Shaping a nanobody interface on a Glycomyces PE domain-containing protein

The surface this nanobody covers is a helical face of a PE domain-containing protein from Glycomyces. It is rich in glutamate and aspartate, with nonpolar alanine, leucine, methionine, valine and phenylalanine side chains among the charges. All structures and binding effects described here are computed predictions, not measurements.

Target sequence: MSELQIDPDQLDKAGTGIEGASEQLAQALEEFRATIEGIGDAAGGDEIGGLIGDAHQLIYESAMETFEDAVQSLADAGFDVRDFGVQHQAADDAIAKLFAGLQGEIGGGS

Starting nanobody: QVQLVESGGGLVQPGRSLRLSCAASGYTRRIIRMAWYRQAPGKQRELVASILYKGNTNYADSVKGRFTISRDNGKNTVYLQMNSLKPEDTAVYYCNVGWITYWGQGTQVTVSS

The two are predicted to dock like this:
């Protein structure tokens, strides 16, 4: 089985794109948080407003945890795609140097 | 277990500077967002500044031009350089990692004659 055809430039481009998407999502979360906190400041302090605020706060926190996990996973995926390309190329280069050394010893006999 | 340790708070005179630090430990993935919040007595906690992994920053209007957030990704540490301090900056300052997940114990900053 031949080795996988890996294009380091395409992996770097894909990884960079994924990291960029994660950064955009993180920036959107900053804006969302600021918006929601602004609404919370306007919410009334009476008992009914407090109960509604508690329910909204619980939903907000759950959504933010989910989005934070998505941002984290996307950022890690982008980094790992880029890192995989770098590590794979370094390993291929090391193997190529090893085989070149072996060919030199064998070829020197011809 | 994630832990956040703030340092650098204290009592200073108006016009002086302080630098806060917060080191995160026990967090095994890249920390995407680090932030500083503050809470003065009788007031709601408010965002002071935030910084994303690649350096994108956000500041409260009341501190723009005076405070600078920065981070060292190798040390998982966020900093807040606070210049030209005013009495209204007096508060407990909290370190935050993520958006809602991890909070430090807080460090007191008091700006008073």
């Amino acid at each position: 089985m031949s080795e996988l055809q890996i294009d380091p430039d395409q992996l770097d481009k894909a990884g960079t794109g994924i990291e960029g998407a994660s950064e955009q999502l993180a920036q959107a979360l900053e804006e969302f948080r600021a918006t929601i906190e602004g609404i919370g400041d306007a919410a009334g302090g009476d008992e009914i407003g407090g109960l509604i605020g508690d329910a909204h706060q619980l939903i907000y926190e759950s959504a933010m945890e989910t989005f934070e996990d998505a941002v984290q996973s996307l950022a890690d995926a982008g980094f790992d795609v880029r890192d995989f390309g770098v590590q794979h190329q370094a390993a291929d280069d090391a193997i190529a140097k090893l085989f070149a050394g072996l060919q030199g010893e064998i070829g020197g006999g011809s | 277990q994630v832990q956040l340790v703030e340092s650098g708070g204290g009592l200073v005179q108006p016009g002086r500077s302080l630098r806060l630090s917060c080191a995160a430990s026990g967090y095994t993935r890249r920390i995407i967002r680090m932030a500083w919040y503050r809470q003065a007595p009788g007031k709601q906690r408010e965002l002071v500044a935030s910084i994303l992994y690649k350096g994108n920053t956000n500041y409260a209007d009341s501190v723009k031009g005076r405070f600078t957030i920065s981070r060292d990704n190798g040390k998982n540490t966020v900093y807040l350089q606070m210049n030209s301090l005013k009495p209204e900056d007096t508060a407990v300052y909290y370190c935050n990692v993520g958006w809602i997940t991890y909070w430090g114990q807080g460090t007191q900053v008091t700006v008073s004659s």

Each step applies substitutions to the parent, the best design so far. Numbering runs sequentially along each chain, and substituted residues always belong to the binder.

1. Arg30 to Pro in CDR1 is paired with Ser50 to Arg in CDR2. Arg30 forms a salt bridge with target Asp76, lies against Phe79 and makes a backbone hydrogen bond to Gln72, while Ser50 hydrogen-bonds to target Glu30. Predicted affinity rises, and the variant becomes the parent. Pro30 gives up only the salt bridge, Arg50 forms one with target Glu30, and binder Tyr27 now reaches target Gln72 and Asp76. A stiffer loop, the new charge pair or both may be responsible.

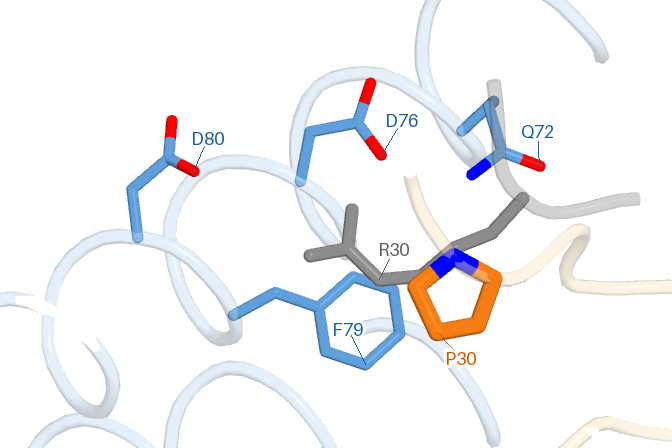
Arg30 to Pro beside target Gln72, Asp76, Phe79 and Asp80, with the old side chain gray, the new one orange and target residues blue. Here and below, any dashes link polar atoms that lie close in one sampled model; a bond that most other predictions lack is treated as absent in the text.

2. CDR2 receives Arg50 to Ser and Lys54 to Asn. Arg50 pairs with target Glu30, and Lys54 rests against target Glu19 and Glu23. The variant is expected to be a weaker binder. Ser50 offers just a hydrogen bond, Asn54 touches only target Glu23, and binder Tyr27 loses its contacts. Removing two positive charges probably suits this acidic face poorly.

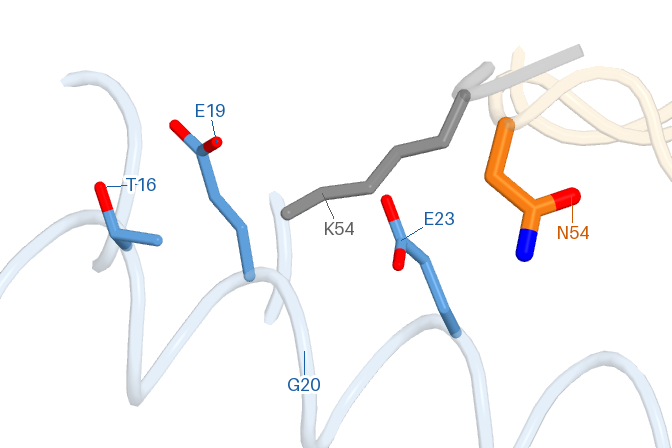
Lys54 to Asn near target Thr16, Glu19, Gly20 and Glu23.

3. Pro30 to Arg comes with Gly98 to Pro in CDR3. Pro30 contacts target Gln72 and Phe79, whereas Gly98 only grazes target Glu68. Predicted affinity falls sharply, and the variant cannot be placed reliably on the target. Because the starting design accommodates Arg30, suspicion leans toward Pro98, whose ring could distort the CDR3 backbone.

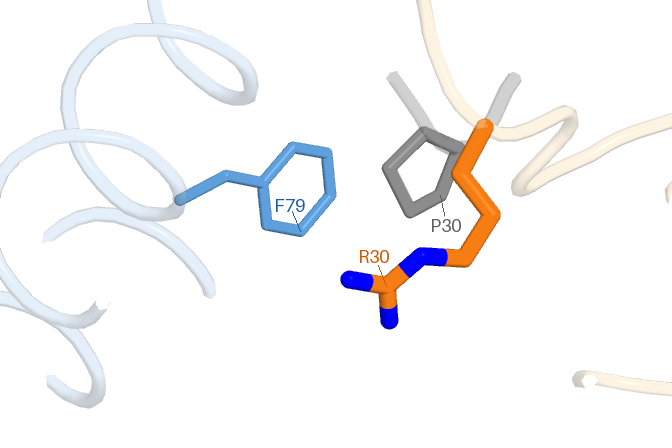
Pro30 to Arg, overlaid on the parent's pose beside target Phe79.

4. The substitutions are Ile31 to Arg in CDR1 and Arg50 to Ile. Ile31 scarcely meets target Gln72, and Arg50 holds its salt bridge to target Glu30. A much weaker binder is expected, with no dependable bound structure. The lost charge pair may contribute, or Ile31 may support the shape of its loop, but the two effects cannot be separated.

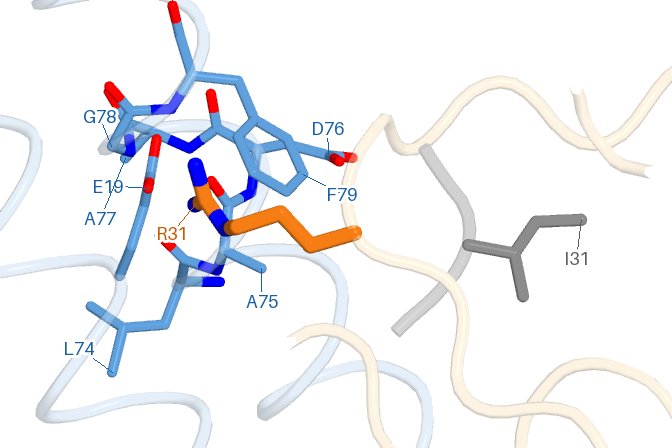
Ile31 to Arg, overlaid on the parent's pose near target Glu19, Ala75, Asp76 and Phe79.

5. Ile31 to Gln is combined with Asn56 to Tyr in CDR2. Both old residues make marginal contact, Ile31 with target Gln72 and Asn56 with target Glu23 and Gln27. Predicted affinity drops steeply, leaving the binding geometry uncertain. The parent's contacts do not explain this, although a second loss involving Ile31 would fit a structural role within the nanobody.

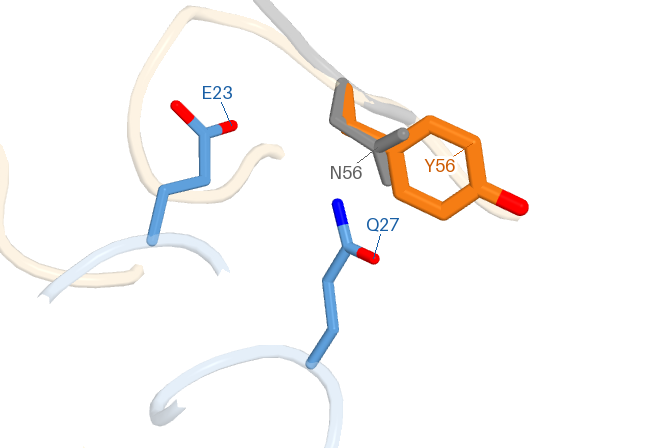
Asn56 to Tyr, overlaid on the parent's pose beside target Glu23 and Gln27.

6. Tyr27 to Glu in CDR1 accompanies Trp99 to Phe in CDR3. Tyr27 lies on target Gln72 and hydrogen-bonds to Asp76. Trp99 spans target Ala26, Leu29, Glu30, Arg33, Met64, Glu68 and Val71, with a hydrogen bond to Glu30. The result is a large fall in predicted affinity. Glu27 finds no lasting partner, perhaps repelled by target Asp76. Phe99 keeps much of the packing but loses target Arg33 and Val71, and it has no ring NH to offer Glu30.

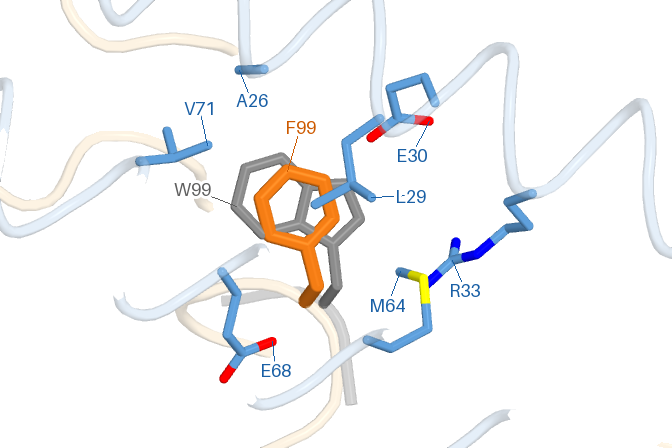
Trp99 to Phe among target Ala26, Leu29, Glu30, Arg33, Met64, Glu68 and Val71.

7. This step makes Tyr27 to Asn and, in CDR3, Thr101 to Ile. Tyr27 engages target Gln72 and Asp76, and Thr101 hydrogen-bonds to target Glu68. Predicted affinity falls. The shorter Asn27 makes no stable contact, and Ile101 sits against target Glu65 and Glu68 without that bond. The likely cost is the loss of hydroxyl groups that suit carboxylate partners.

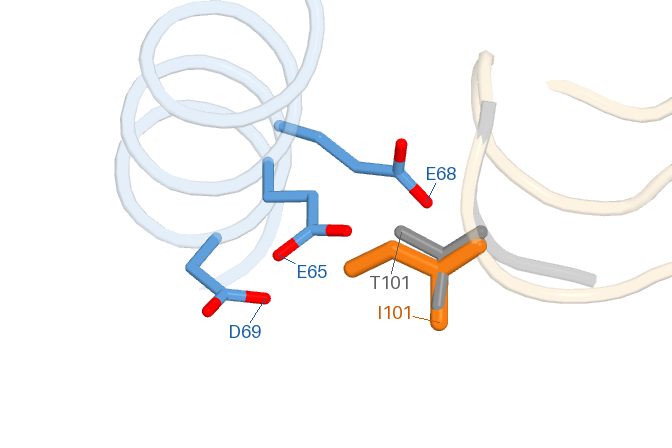
Thr101 to Ile beside target Glu65, Glu68 and Asp69.

8. Arg29 to Asp and Arg33 to Ser in CDR1 join Lys54 to Glu. Binder Arg29 and Arg33 form salt bridges with target Asp80 and Glu30, respectively, and Lys54 lies along target Glu19 and Glu23. This design is expected to be a far weaker binder, and no convincing complex emerges. Electrostatic repulsion is a plausible cause, since three positive charges disappear and two negative ones arrive opposite an acidic surface.

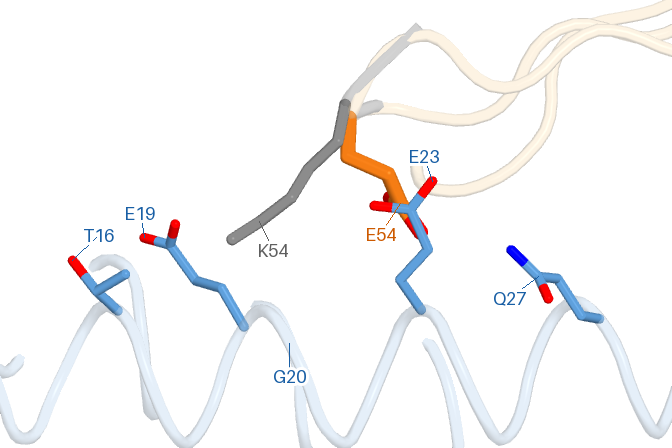
Lys54 to Glu, overlaid on the parent's pose near target Glu19, Glu23 and Gln27.

9. CDR1 takes Pro30 to Ile and Ile32 to Asp. Pro30 touches target Phe79, Ile32 packs against target Val71 and Gln72, and both make backbone hydrogen bonds to that glutamine. Predicted affinity falls a long way, with no trustworthy pose. Asp32 would bring a charge into a largely nonpolar contact, and losing the proline may also loosen the loop.

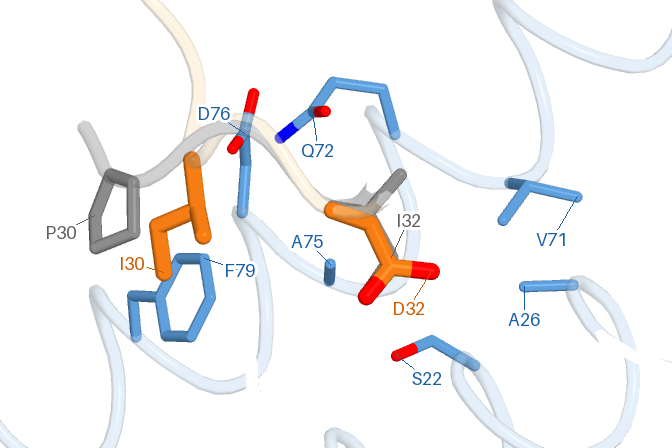
Ile32 to Asp and Pro30 to Ile, overlaid on the parent's pose near target Val71, Gln72, Ala75 and Phe79.

10. Trp99 to Arg and Thr101 to His both alter CDR3. Trp99 covers the patch around target Ala26, Leu29 and Met64, while Thr101 bonds to target Glu68. Much weaker binding is predicted, and the nanobody's placement is unresolved. Despite its complementary charge, arginine probably cannot replace a broad ring on this patch, though His101 may share the blame.

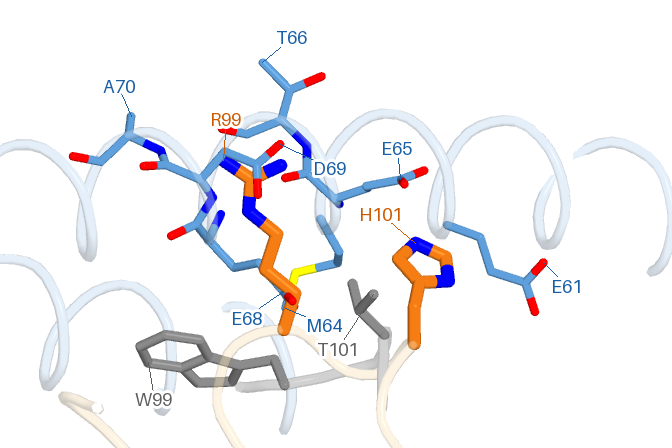
Trp99 to Arg and Thr101 to His, overlaid on the parent's pose near target Met64, Glu65, Glu68 and Asp69.

11. Tyr27 to Trp is tried with Ile100 to Leu in CDR3. Tyr27 contacts target Gln72 and Asp76. Ile100 lies against target Glu61, Met64 and Glu65, with a backbone hydrogen bond to Glu68. Predicted affinity declines. Trp27 has no steady partner, and Leu100 meets target Tyr60, Glu61 and Met64 without the backbone bond. These losses apparently outweigh a salt bridge gained between binder Lys54 and target Glu19.

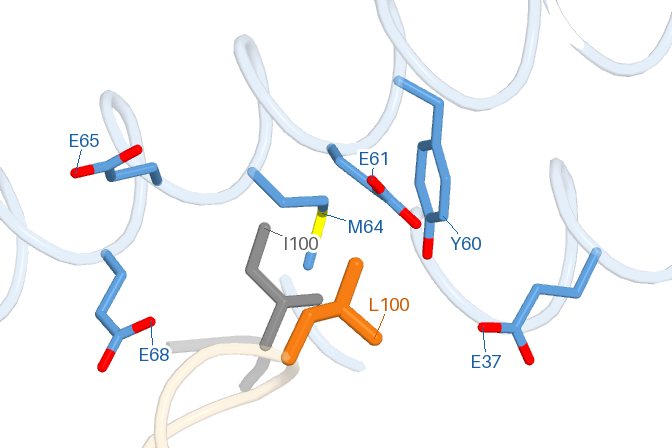
Ile100 to Leu near target Tyr60, Glu61, Met64, Glu65 and Glu68.

12. Tyr53 to Leu in CDR2 comes with Gly98 to Leu and Ile100 to Val. Tyr53 rests on target Phe79, Gly98 hardly reaches target Glu68, and Ile100 packs against target Glu61, Met64 and Glu65. The variant is expected to be a stronger binder and becomes the parent. Leu98 now lies against target Glu68 and Gln72, Val100 keeps target Met64, Glu65 and the backbone bond to Glu68, and Leu53 merely brushes target Glu23. Binder Thr101 adds a backbone bond to target Glu68. Filling space at position 98 is an attractive explanation, but no substitution is tested alone.

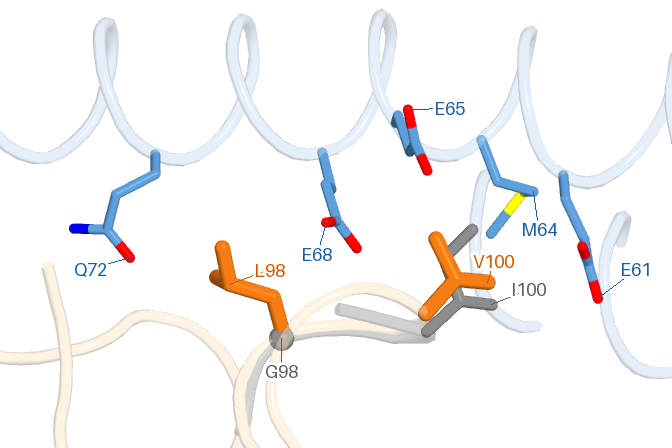
Ile100 to Val and Gly98 to Leu beside target Glu61, Met64, Glu65, Glu68 and Gln72.

13. Arg33 to Ser is paired with Leu98 to Met. Binder Arg33 forms a salt bridge with target Glu30 but sits near the target's own Arg33, and Leu98 touches target Glu68 and Gln72. Predicted affinity is essentially unchanged, so the parent stays. Ser33 makes no persistent contact, while Met98 keeps the leucine's partners. Relief of repulsion may offset the lost bridge, especially as binder Arg50 still pairs with target Glu30.

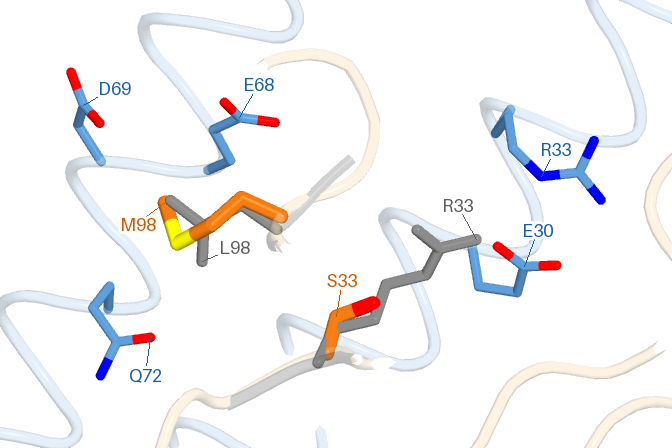
Leu98 to Met and Arg33 to Ser with target Glu30, Arg33, Glu68, Asp69 and Gln72.

14. Ile32 to Thr, Leu98 to Ile and Val100 to Pro are made together. Ile32 nestles among target Ser22, Ala26, Val71, Gln72 and Ala75. Leu98 contacts target Glu68 and Gln72, and Val100 touches target Met64 and Glu65 while its backbone bonds to Glu68. Predicted affinity plunges, and no reliable complex is obtained. Proline lacks a backbone NH, threonine is smaller and more polar, and isoleucine branches closer to the backbone, so any of the three could disturb the fit.

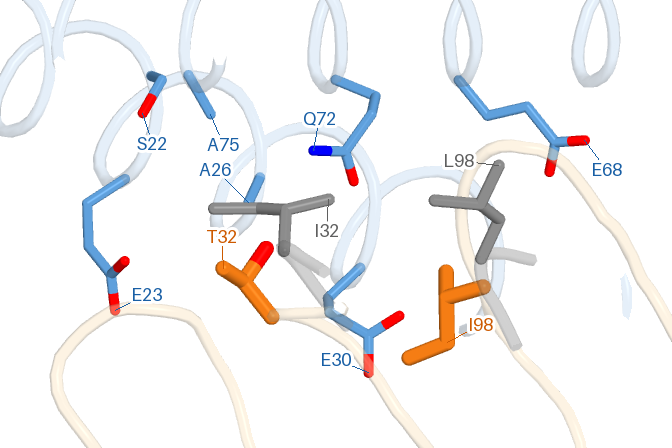
Ile32 to Thr and Leu98 to Ile, overlaid on the parent's pose near target Ser22, Ala26, Glu68, Gln72 and Ala75.

15. This variant carries Tyr27 to Phe, Leu98 to Ser and Trp99 to Ala. Tyr27 bonds to target Asp76, Leu98 meets target Glu68 and Gln72, and Trp99 stretches from target Ala26 and Leu29 to Met64 and Glu68. It is expected to be a much weaker binder. Phe27, lacking the hydroxyl, loses steady contact, Ser98 and Ala99 only skim the surface, and binder Val100 loses target Met64 and its bond to Glu68. Shrinking two adjacent side chains probably removes much of the support for CDR3.

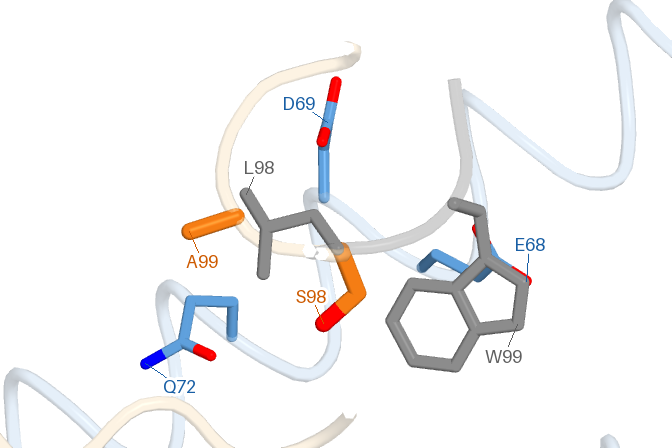
Trp99 to Ala and Leu98 to Ser near target Glu68, Asp69 and Gln72, with the parent overlaid on the variant's pose.

16. Arg29 to Lys joins Arg50 to Met and Leu52 to Phe, the latter two in CDR2. Arg29 lies on target Asp76 and Phe79 and pairs with Asp80, Arg50 pairs with target Glu30, and Leu52 touches target Glu23 and Ala26. Predicted affinity holds about level, and the parent is retained. Lys29 reproduces the arginine's contacts, Met50 scarcely reaches target Glu30, and Phe52 covers target Ala26, Gln27 and Glu30. The larger ring may compensate for the missing salt bridge.

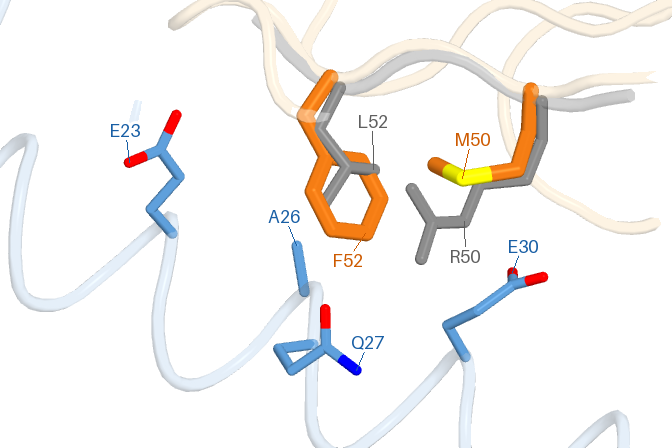
Leu52 to Phe and Arg50 to Met beside target Glu23, Ala26, Gln27 and Glu30.

17. Ile31 to Phe is combined with Arg50 to Leu and Leu98 to Met. Ile31 grazes target Gln72, Arg50 pairs with target Glu30, and Leu98 rests on target Glu68 and Gln72. The variant is expected to bind about as well as the parent, which is kept. Phe31 remains peripheral, Leu50 touches target Glu30 without a charge pair, and Met98 preserves the packing. The salt bridge at position 50 thus seems dispensable here, and position 31 may simply need a hydrophobic side chain.

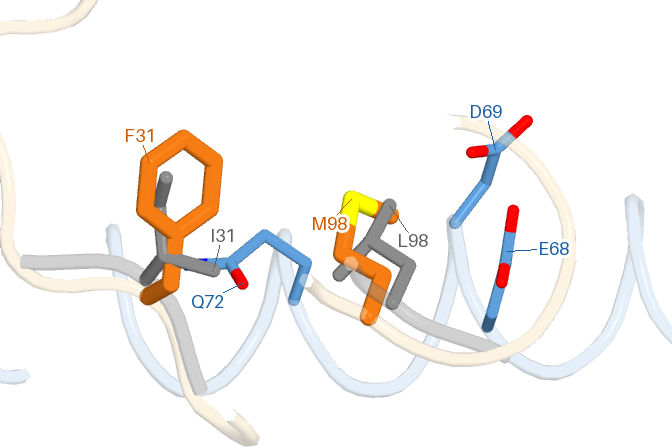
Leu98 to Met and Ile31 to Phe with target Glu68, Asp69 and Gln72.

The best design overall comes from step 12 and carries Arg30 to Pro, Ser50 to Arg, Tyr53 to Leu, Gly98 to Leu and Ile100 to Val. Its predicted affinity is far above that of the starting nanobody, and its interface is modelled with moderate confidence.

Final nanobody: QVQLVESGGGLVQPGRSLRLSCAASGYTRPIIRMAWYRQAPGKQRELVARILLKGNTNYADSVKGRFTISRDNGKNTVYLQMNSLKPEDTAVYYCNVLWVTYWGQGTQVTVSS

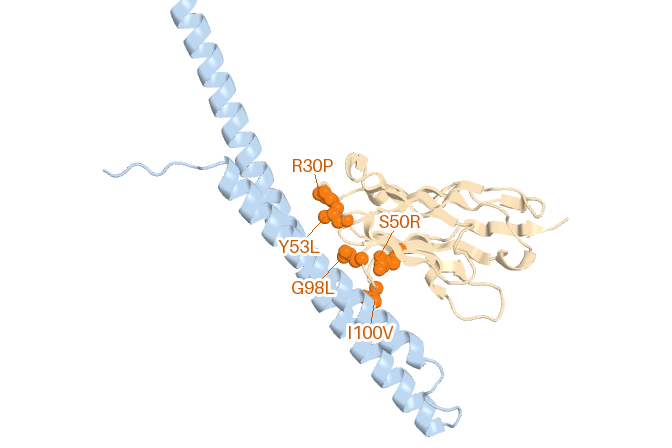
The whole final complex, with the target pale blue, the binder pale orange and side chains that differ from the start as orange spheres.

The predictions favor a binder that covers the nonpolar parts of this face and meets the surrounding acids with hydrogen-bond donors and positive charge. Since substitutions always come in groups, the preferences at single positions are inferences. In CDR3, they point to tryptophan at 99 over target Ala26, Leu29 and Met64, leucine or methionine at 98, and Val100 and Thr101 bonding to target Glu68. In CDR1, they favor Tyr27 with its hydroxyl toward target Asp76, arginine or lysine at 29 for target Asp80, Pro30 against target Phe79, a hydrophobic residue at 31, and Ile32 against target Val71 and Ala75. CDR2 appears to accept leucine or phenylalanine at 52 and to prefer lysine at 54, and either binder Arg33 or Arg50 can be replaced in some combinations while the other remains near target Glu30. The predictions argue against adding acidic side chains, removing several positive charges at once, placing polar residues at 31 or 32, putting proline at 98 or 100, and replacing Tyr27 or Trp99.